Substitutions in a helical minibinder against an ester cyclase

The target is an ester cyclase, represented by a chain that may be just one domain of the protein. Its site combines a largely hydrophobic stretch of strands, including Trp26, Ile28, Leu38, Tyr70 and Phe77, with a more polar helix bearing Ser8, Lys9, Thr11 and Glu15.

Target sequence: MNPGLHPSKVTAQFEPLIAAFPDWHWEIRNLTIEGDYLALHLRVTGTHRGTFQGVEPTGCRVTTSQFTLYHLVDGKFADVWDLVDTNSVIEQIEQGKAVL

The starting binder had 88 residues and met this site with its third and fourth helices.

Starting sequence: MSYEERMLELVFGGFSDEKIQKFLESLKEEGIDLDDAEDVVLRNLFKFLKDYVDDPNSSEESAKRRVNEVAAAFLYLLMEIAIFKANQ

Predicted starting complex, target first:
Amino acid sequence: MNPGLHPSKVTAQFEPLIAAFPDWHWEIRNLTIEGDYLALHLRVTGTHRGTFQGVEPTGCRVTTSQFTLYHLVDGKFADVWDLVDTNSVIEQIEQGKAVL
Amino acid sequence: MSYEERMLELVFGGFSDEKIQKFLESLKEEGIDLDDAEDVVLRNLFKFLKDYVDDPNSSEESAKRRVNEVAAAFLYLLMEIAIFKANQ
Repeated sequence: MNPGLHPSKVTAQFEPLIAAFPDWHWEIRNLTIEGDYLALHLRVTGTHRGTFQGVEPTGCRVTTSQFTLYHLVDGKFADVWDLVDTNSVIEQIEQGKAVL
Repeated sequence: MSYEERMLELVFGGFSDEKIQKFLESLKEEGIDLDDAEDVVLRNLFKFLKDYVDDPNSSEESAKRRVNEVAAAFLYLLMEIAIFKANQ
């Protein structure tokens, strides 16, 4: 992921994740607001239904973490920093593949 | 009604894939700048979460559950607009 990109470019980075996990779901675990910054710690879940980083669908449920920091300037989406723990996702789907 | 009002109805009134796609198509049909649509969604999410943080009753479990449901809807819609934009 390339944090600090324009909002439209950040969202393109999530497209492979949604393609592989179409039921991708966020739950807020922690949140902090300071001025015009919104920081989110998210629990993320999904079912592995499409190829992700070369691993073919396994049907496994995954749970991982996402940290996102949004910055608004004059009501506009100025910056976003996203970090998704995709290493954990890969470990879980690789383990599910071995069980199949 | 404005697309912002339609967005809020979608977020608070319950999603379906059909409703989301109809909303996205309406943005395209009306010539809405999708970057502006992303700003609108994020601004409303920010305001919603700020109101939650400032509410003295925000520690109640039912309030937390409701906030998570609505925030997840805002985040999902933001992502769907971005994917729609990327596929245009």

All structures and effects described here were computed, not measured by experiment. Each round altered the parent, meaning the best design so far, and was judged against it. Substitutions always refer to the binder.

Round 1 combined p.Lys50Arg + p.Ala71Ile, and predicted affinity decreased sharply. In the parent, Lys50 in helix 3 lay against target Ile33, and Ala71 in helix 4 against target Ile28. Both replacements were bulkier, but the variant could not be placed reliably on the target, and neither could be singled out.

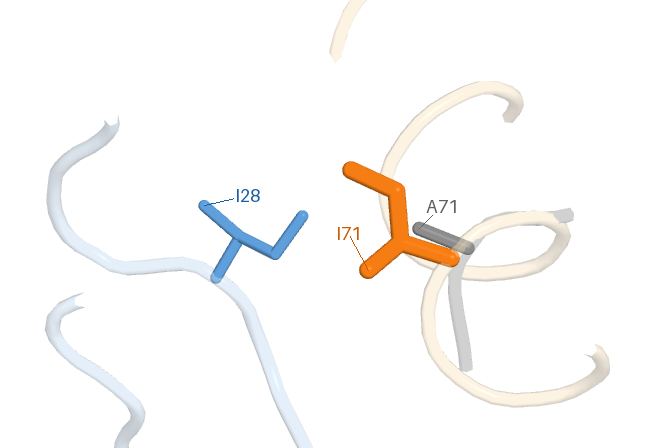
The p.Ala71Ile substitution by target Ile28, overlaid on the parent's pose, with the old side chain gray, the new one orange and target residues blue. Dashes in these pictures mark polar contacts in a single prediction; some don't hold up in repeat predictions, and the text doesn't count them.

In round 2, p.Phe46Arg was predicted to weaken binding greatly. The phenyl ring had projected from helix 3 among target Ile33, Asp36, Tyr37, Leu38 and Leu72. No dependable pose remained, probably because a flexible, charged side chain is a poor replacement for a ring in mostly nonpolar surroundings.

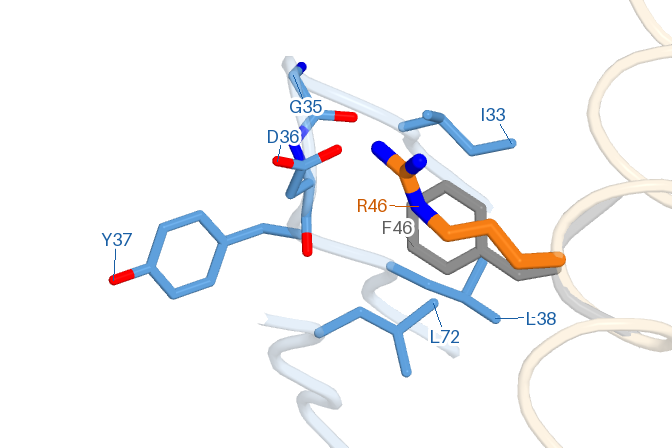
An overlay of p.Phe46Arg on the parent's pose, with target Ile33, Asp36, Tyr37, Leu38 and Leu72.

Round 3 tested p.Val53Thr, which left predicted affinity essentially unchanged. Threonine has nearly the shape of valine and kept its contact with target Leu31, so this helix 3 position seemed to tolerate a hydroxyl. The parent was retained.

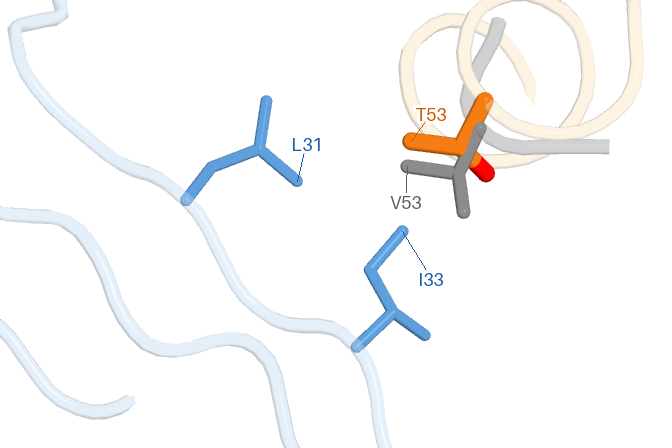
Position 53 with p.Val53Thr, near target Leu31 and Ile33.

Round 4 introduced p.Ala71Val alone, with a strongly negative predicted effect. The snug contact with target Ile28 gave way to an uncertain pose. Together with round 1, this suggested that the gap accommodates a methyl group but not a branched side chain.

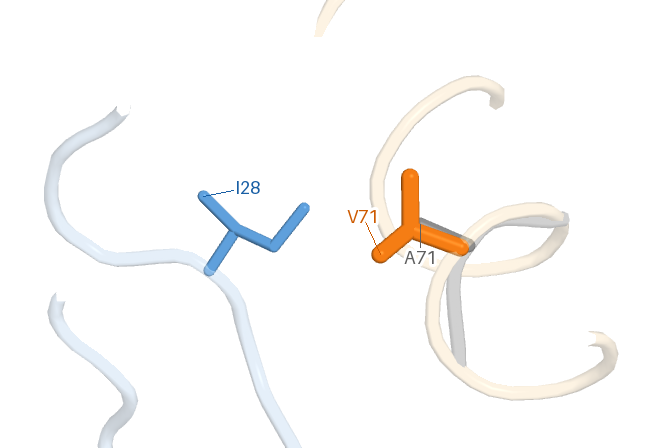
The p.Ala71Val substitution superposed on the parent's pose beside target Ile28.

In round 5, p.Arg43Ser underperformed badly in silico. Serine preserved the hydrogen bond from helix 3 to the backbone of target Gly75 but lost arginine's packing against that loop residue. The hydrogen bond alone was apparently insufficient.

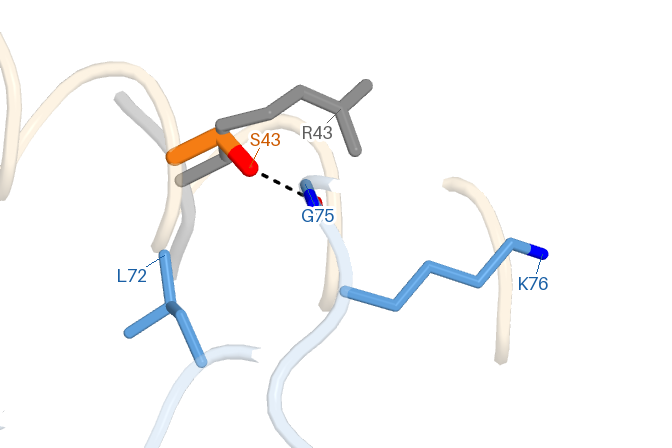
A view of p.Arg43Ser with target Leu72, Gly75 and Lys76.

With p.Asn68Thr in round 6, predicted affinity fell steeply. From helix 4, Asn68 had touched target Ile28 and hydrogen-bonded to its backbone. The variant's placement was unreliable, perhaps because threonine's shorter reach could not reproduce that bond to the strand.

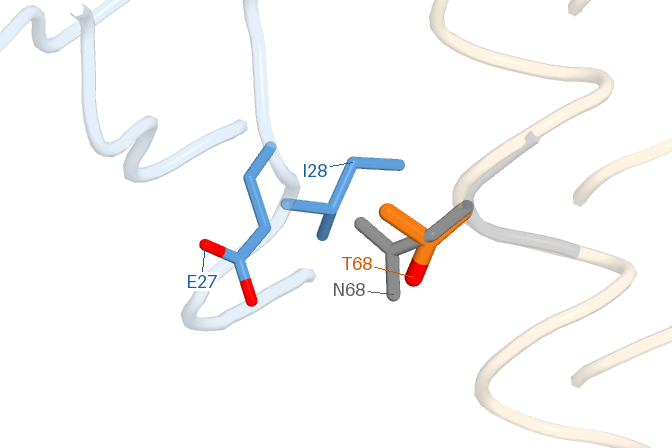
Target Glu27 and Ile28 with p.Asn68Thr, overlaid on the parent's pose.

Round 7 brought p.Ala82Lys, which was predicted to bind far worse. Ala82 in helix 4 had rested on target Thr11, and the variant found no convincing binding mode. A long, charged side chain probably could not fit where the two helices meet.

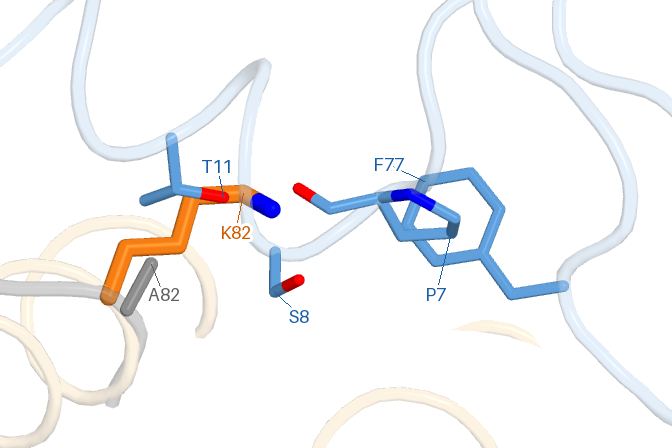
The p.Ala82Lys substitution on the parent's pose, near target Pro7, Ser8, Thr11 and Phe77.

The substitution in round 8, p.Ile83Lys, also had a large negative predicted effect. Ile83 had covered target Glu15 and Ile18 from helix 4. Although lysine can pair with glutamate, no trustworthy pose emerged, suggesting that nonpolar packing mattered more here than a possible charge pair.

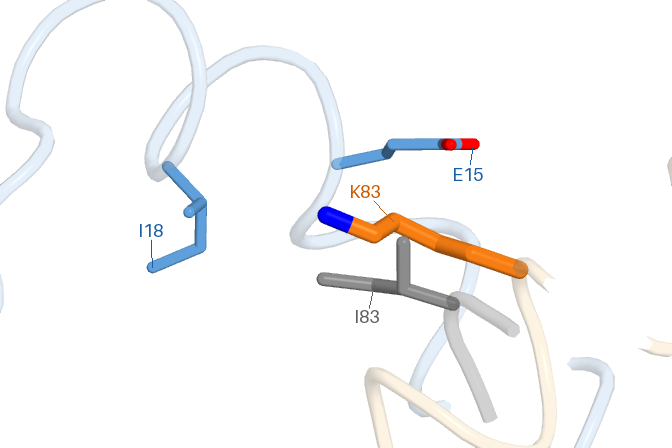
Position 83 with p.Ile83Lys, beside target Glu15 and Ile18.

In round 9, p.Asp39Ser increased predicted affinity and became the parent. This helix 3 position lost its salt bridge to target Lys76 but still touched that residue and hydrogen-bonded to the backbone of target Phe77. Binder Phe46 also lost contact with target Ile33. The contacts did not explain the gain, though a small, neutral hydroxyl may sit more easily against the strand than a carboxylate.

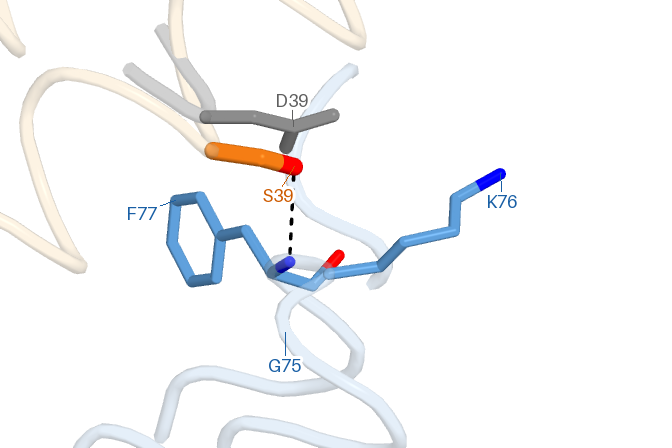
The p.Asp39Ser substitution with target Gly75, Lys76 and Phe77.

Round 10 tried p.Leu42Trp, and predicted affinity dropped heavily. Binder Leu42, in helix 3, had nestled among target Tyr70, Leu72 and Phe77. With tryptophan the complex could not be modelled with confidence, probably because the indole was too large, however hydrophobic.

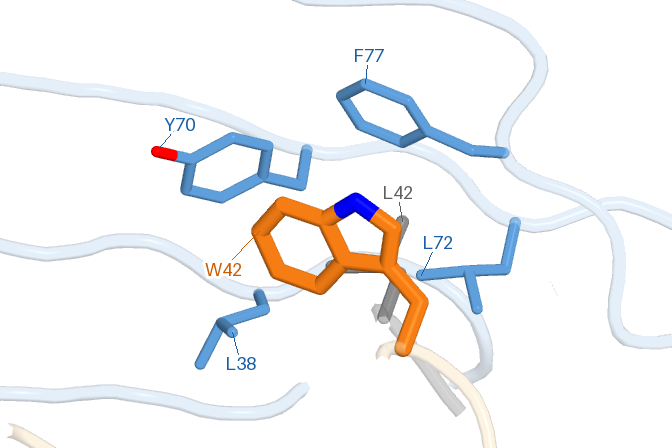
A view of p.Leu42Trp among target Leu38, Tyr70, Leu72 and Phe77.

In round 11, p.Ser39Asn was predicted to weaken binding considerably. Asparagine kept serine's interactions and added packing against target Phe77, while binder Lys50 gained contact with target Ile33. However, binder Arg43, Leu45 and Leu75 lost contact with target Leu72, Leu38 and Leu40, respectively. Since serine surpassed both aspartate and asparagine, small size seemed to matter more than neutrality.

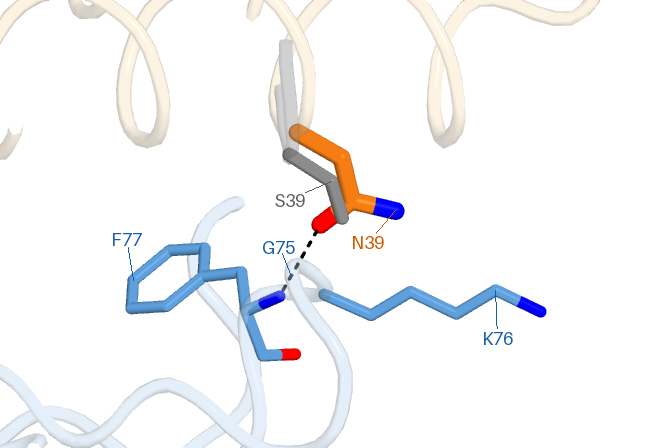
Target Gly75, Lys76 and Phe77 around p.Ser39Asn.

Round 12 made p.Leu75Ile, which underperformed in silico. Leucine had reached from helix 4 to target Trp26, Leu40, Leu42 and Tyr70. Isoleucine kept Trp26 and Leu40 but lost the others, although binder Phe46 regained target Ile33. Branching nearer the backbone probably filled this hollow less well.

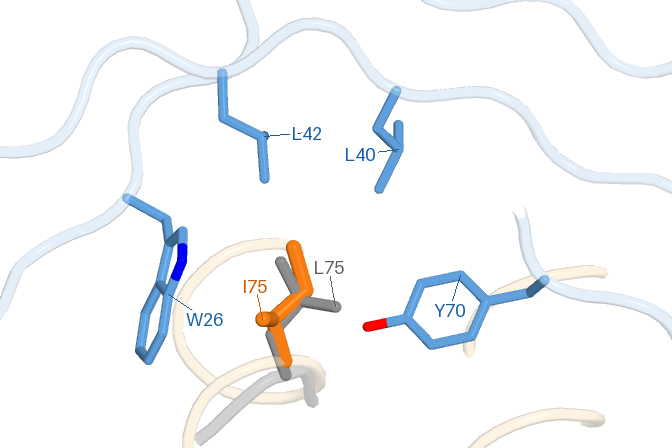
The p.Leu75Ile substitution among target Trp26, Leu40, Leu42 and Tyr70.

Round 13 paired p.Arg43Gln + p.Leu78Glu, and the predicted effect was severely negative. Arg43 had engaged target Leu72 and Gly75, while Leu78 in helix 4 lay against target Tyr70 and Phe77. No credible pose was obtained. Shortening the arginine or putting a charge against aromatic rings could each have been responsible.

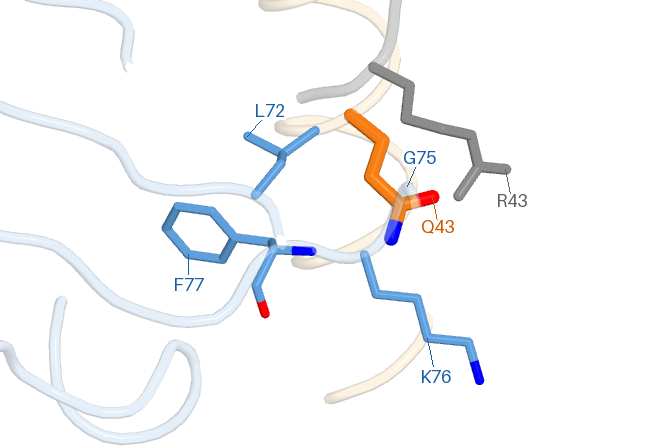
Position 43 with p.Arg43Gln, near target Leu72, Gly75, Lys76 and Phe77.

In round 14, p.Met79Val outperformed the parent in silico and replaced it. Methionine in helix 4 had touched target Phe14, Ile18 and Trp26, and valine exchanged Ile18 for Thr11. Binder Tyr76 now reached target Ile18 and binder Phe46 regained target Ile33, while binder Ala71 lost target Ile28. The compact side chain may have let the helix settle more favorably.

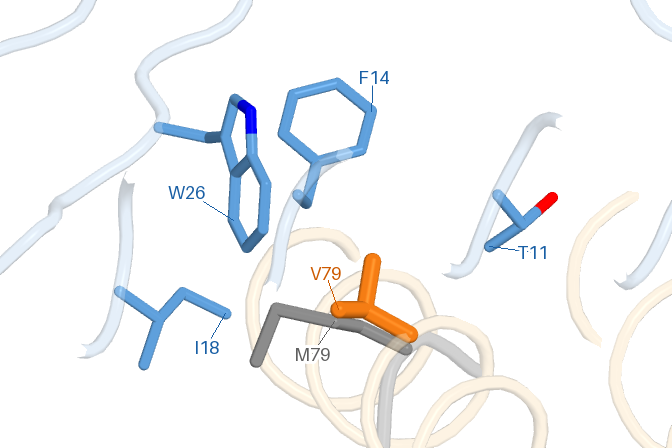
A view of p.Met79Val with target Thr11, Phe14, Ile18 and Trp26.

Round 15 tested p.Leu75Val, which was predicted to bind much worse. Leucine's contacts with target Trp26, Leu40, Leu42 and Tyr70 gave way to an ill-defined pose. Valine branches like isoleucine but is smaller, and probably left still more of the hollow empty.

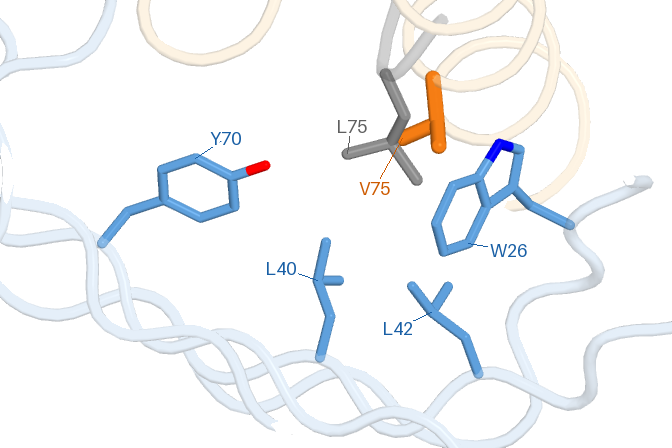
Target Trp26, Leu40, Leu42 and Tyr70 around p.Leu75Val.

With p.Ala82Gly in round 16, predicted affinity decreased markedly. Alanine by now fitted against target Ser8, Thr11 and Ala12, and without it the binder's placement was doubtful. Glycine removes the methyl group and tends to destabilize helices. Taken with the lysine result, this suggested a need for a small side chain.

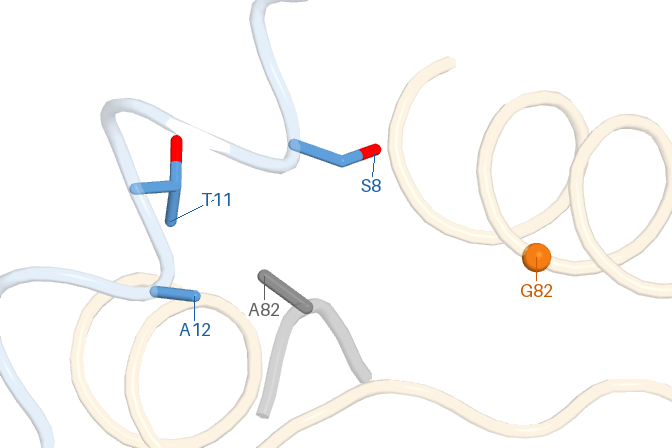
The p.Ala82Gly substitution overlaid on the parent's pose, with target Ser8, Thr11 and Ala12.

Round 17 joined p.Tyr76Arg + p.Ala86Glu, both in helix 4, for a positive predicted effect, and the pair was carried forward. Arg76 kept tyrosine's contact with target Trp26 but lost Ile18. Ala86 had only grazed target Ala12, whereas Glu86 lay against it and formed a salt bridge with target Lys9. Binder Leu49, Asn68 and Ala71 gained packing with target Ile28, and binder Asp36 lost a salt bridge to target Lys76. The new charge pair plausibly helped, but neither substitution was tested alone.

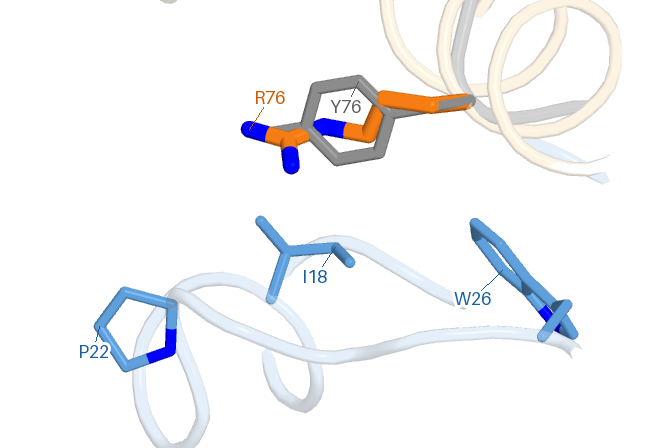
Position 76 with p.Tyr76Arg, near target Ile18, Pro22 and Trp26.

In round 18, p.Phe46Tyr + p.Leu75Phe was predicted to weaken binding. Tyr46 gained a hydrogen bond to the backbone of target Gly35 but lost target Asp36, Tyr37 and Leu38. Phe75 traded target Tyr70 for Ile28, and the hydrogen bond from binder Glu38 to target Ser8 disappeared. The extra bulk may have disturbed the fit, though the cost could not be assigned to either substitution.

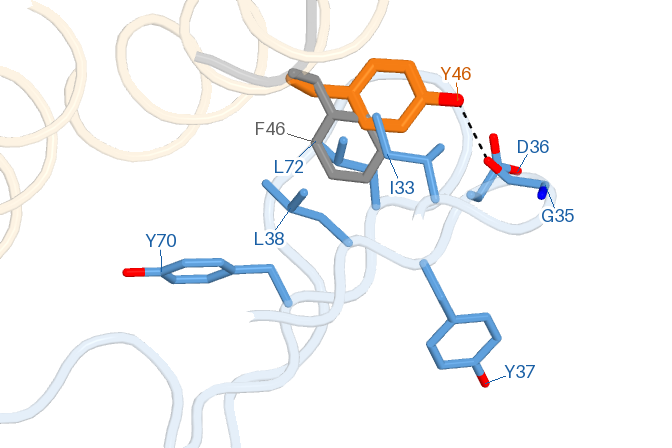
The p.Phe46Tyr substitution with target Ile33, Gly35, Asp36, Tyr37, Leu38 and Leu72.

Round 19 reversed a charge with p.Glu86Arg, and predicted affinity decreased. Arginine formed a salt bridge with target Glu15 but gave up target Lys9 and Ala12. Binder Glu38 also lost its hydrogen bond to target Ser8, and binder Ile83 its contact with target Ala12. Pairing with Lys9 apparently suited the overall fit better.

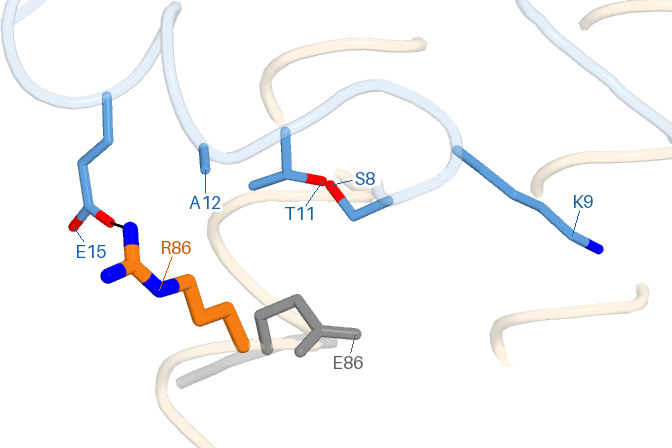
A view of p.Glu86Arg with target Ser8, Lys9, Ala12 and Glu15.

The best design was the one from round 17, carrying p.Asp39Ser + p.Tyr76Arg + p.Met79Val + p.Ala86Glu. It was predicted to bind far better than the starting design, with a confidently modelled interface.

Final sequence: MSYEERMLELVFGGFSDEKIQKFLESLKEEGIDLDDAESVVLRNLFKFLKDYVDDPNSSEESAKRRVNEVAAAFLRLLVEIAIFKENQ

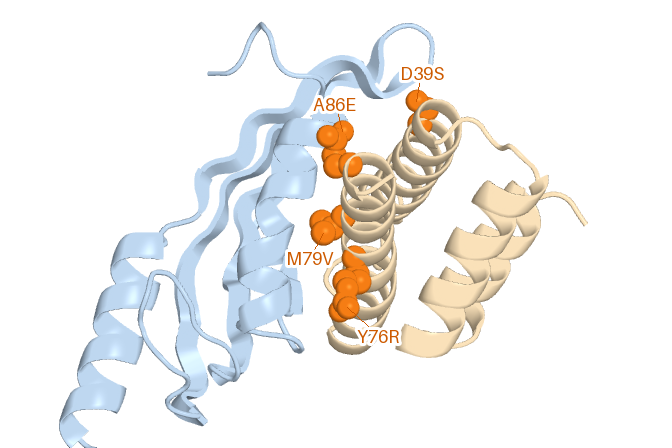
The final complex, with the target pale blue, the binder pale orange and side chains differing from the start as orange spheres.

Overall, the predictions favored a closely fitted hydrophobic core of binder Leu42, Phe46 and Leu75, probably with Leu78, against the target's strands, and compact Val79 and nonpolar Ile83 toward its helix. They favored alanine at binder positions 71 and 82, facing target Ile28 and Thr11. Around this core, binder Ser39, Arg43 and Asn68 supplied hydrogen bonds to the target's backbone. Glutamate at binder position 86, alongside Arg76, complemented target Lys9, while position 53 accepted valine or threonine.

The predictions disfavored enlarging the tightly fitted residues, shortening Arg43, removing the methyl of Ala82, branching near the backbone at binder positions 68, 71 and 75, and placing charges at hydrophobic contacts. A salt bridge or hydrogen bond appeared useful only when the surrounding packing was preserved.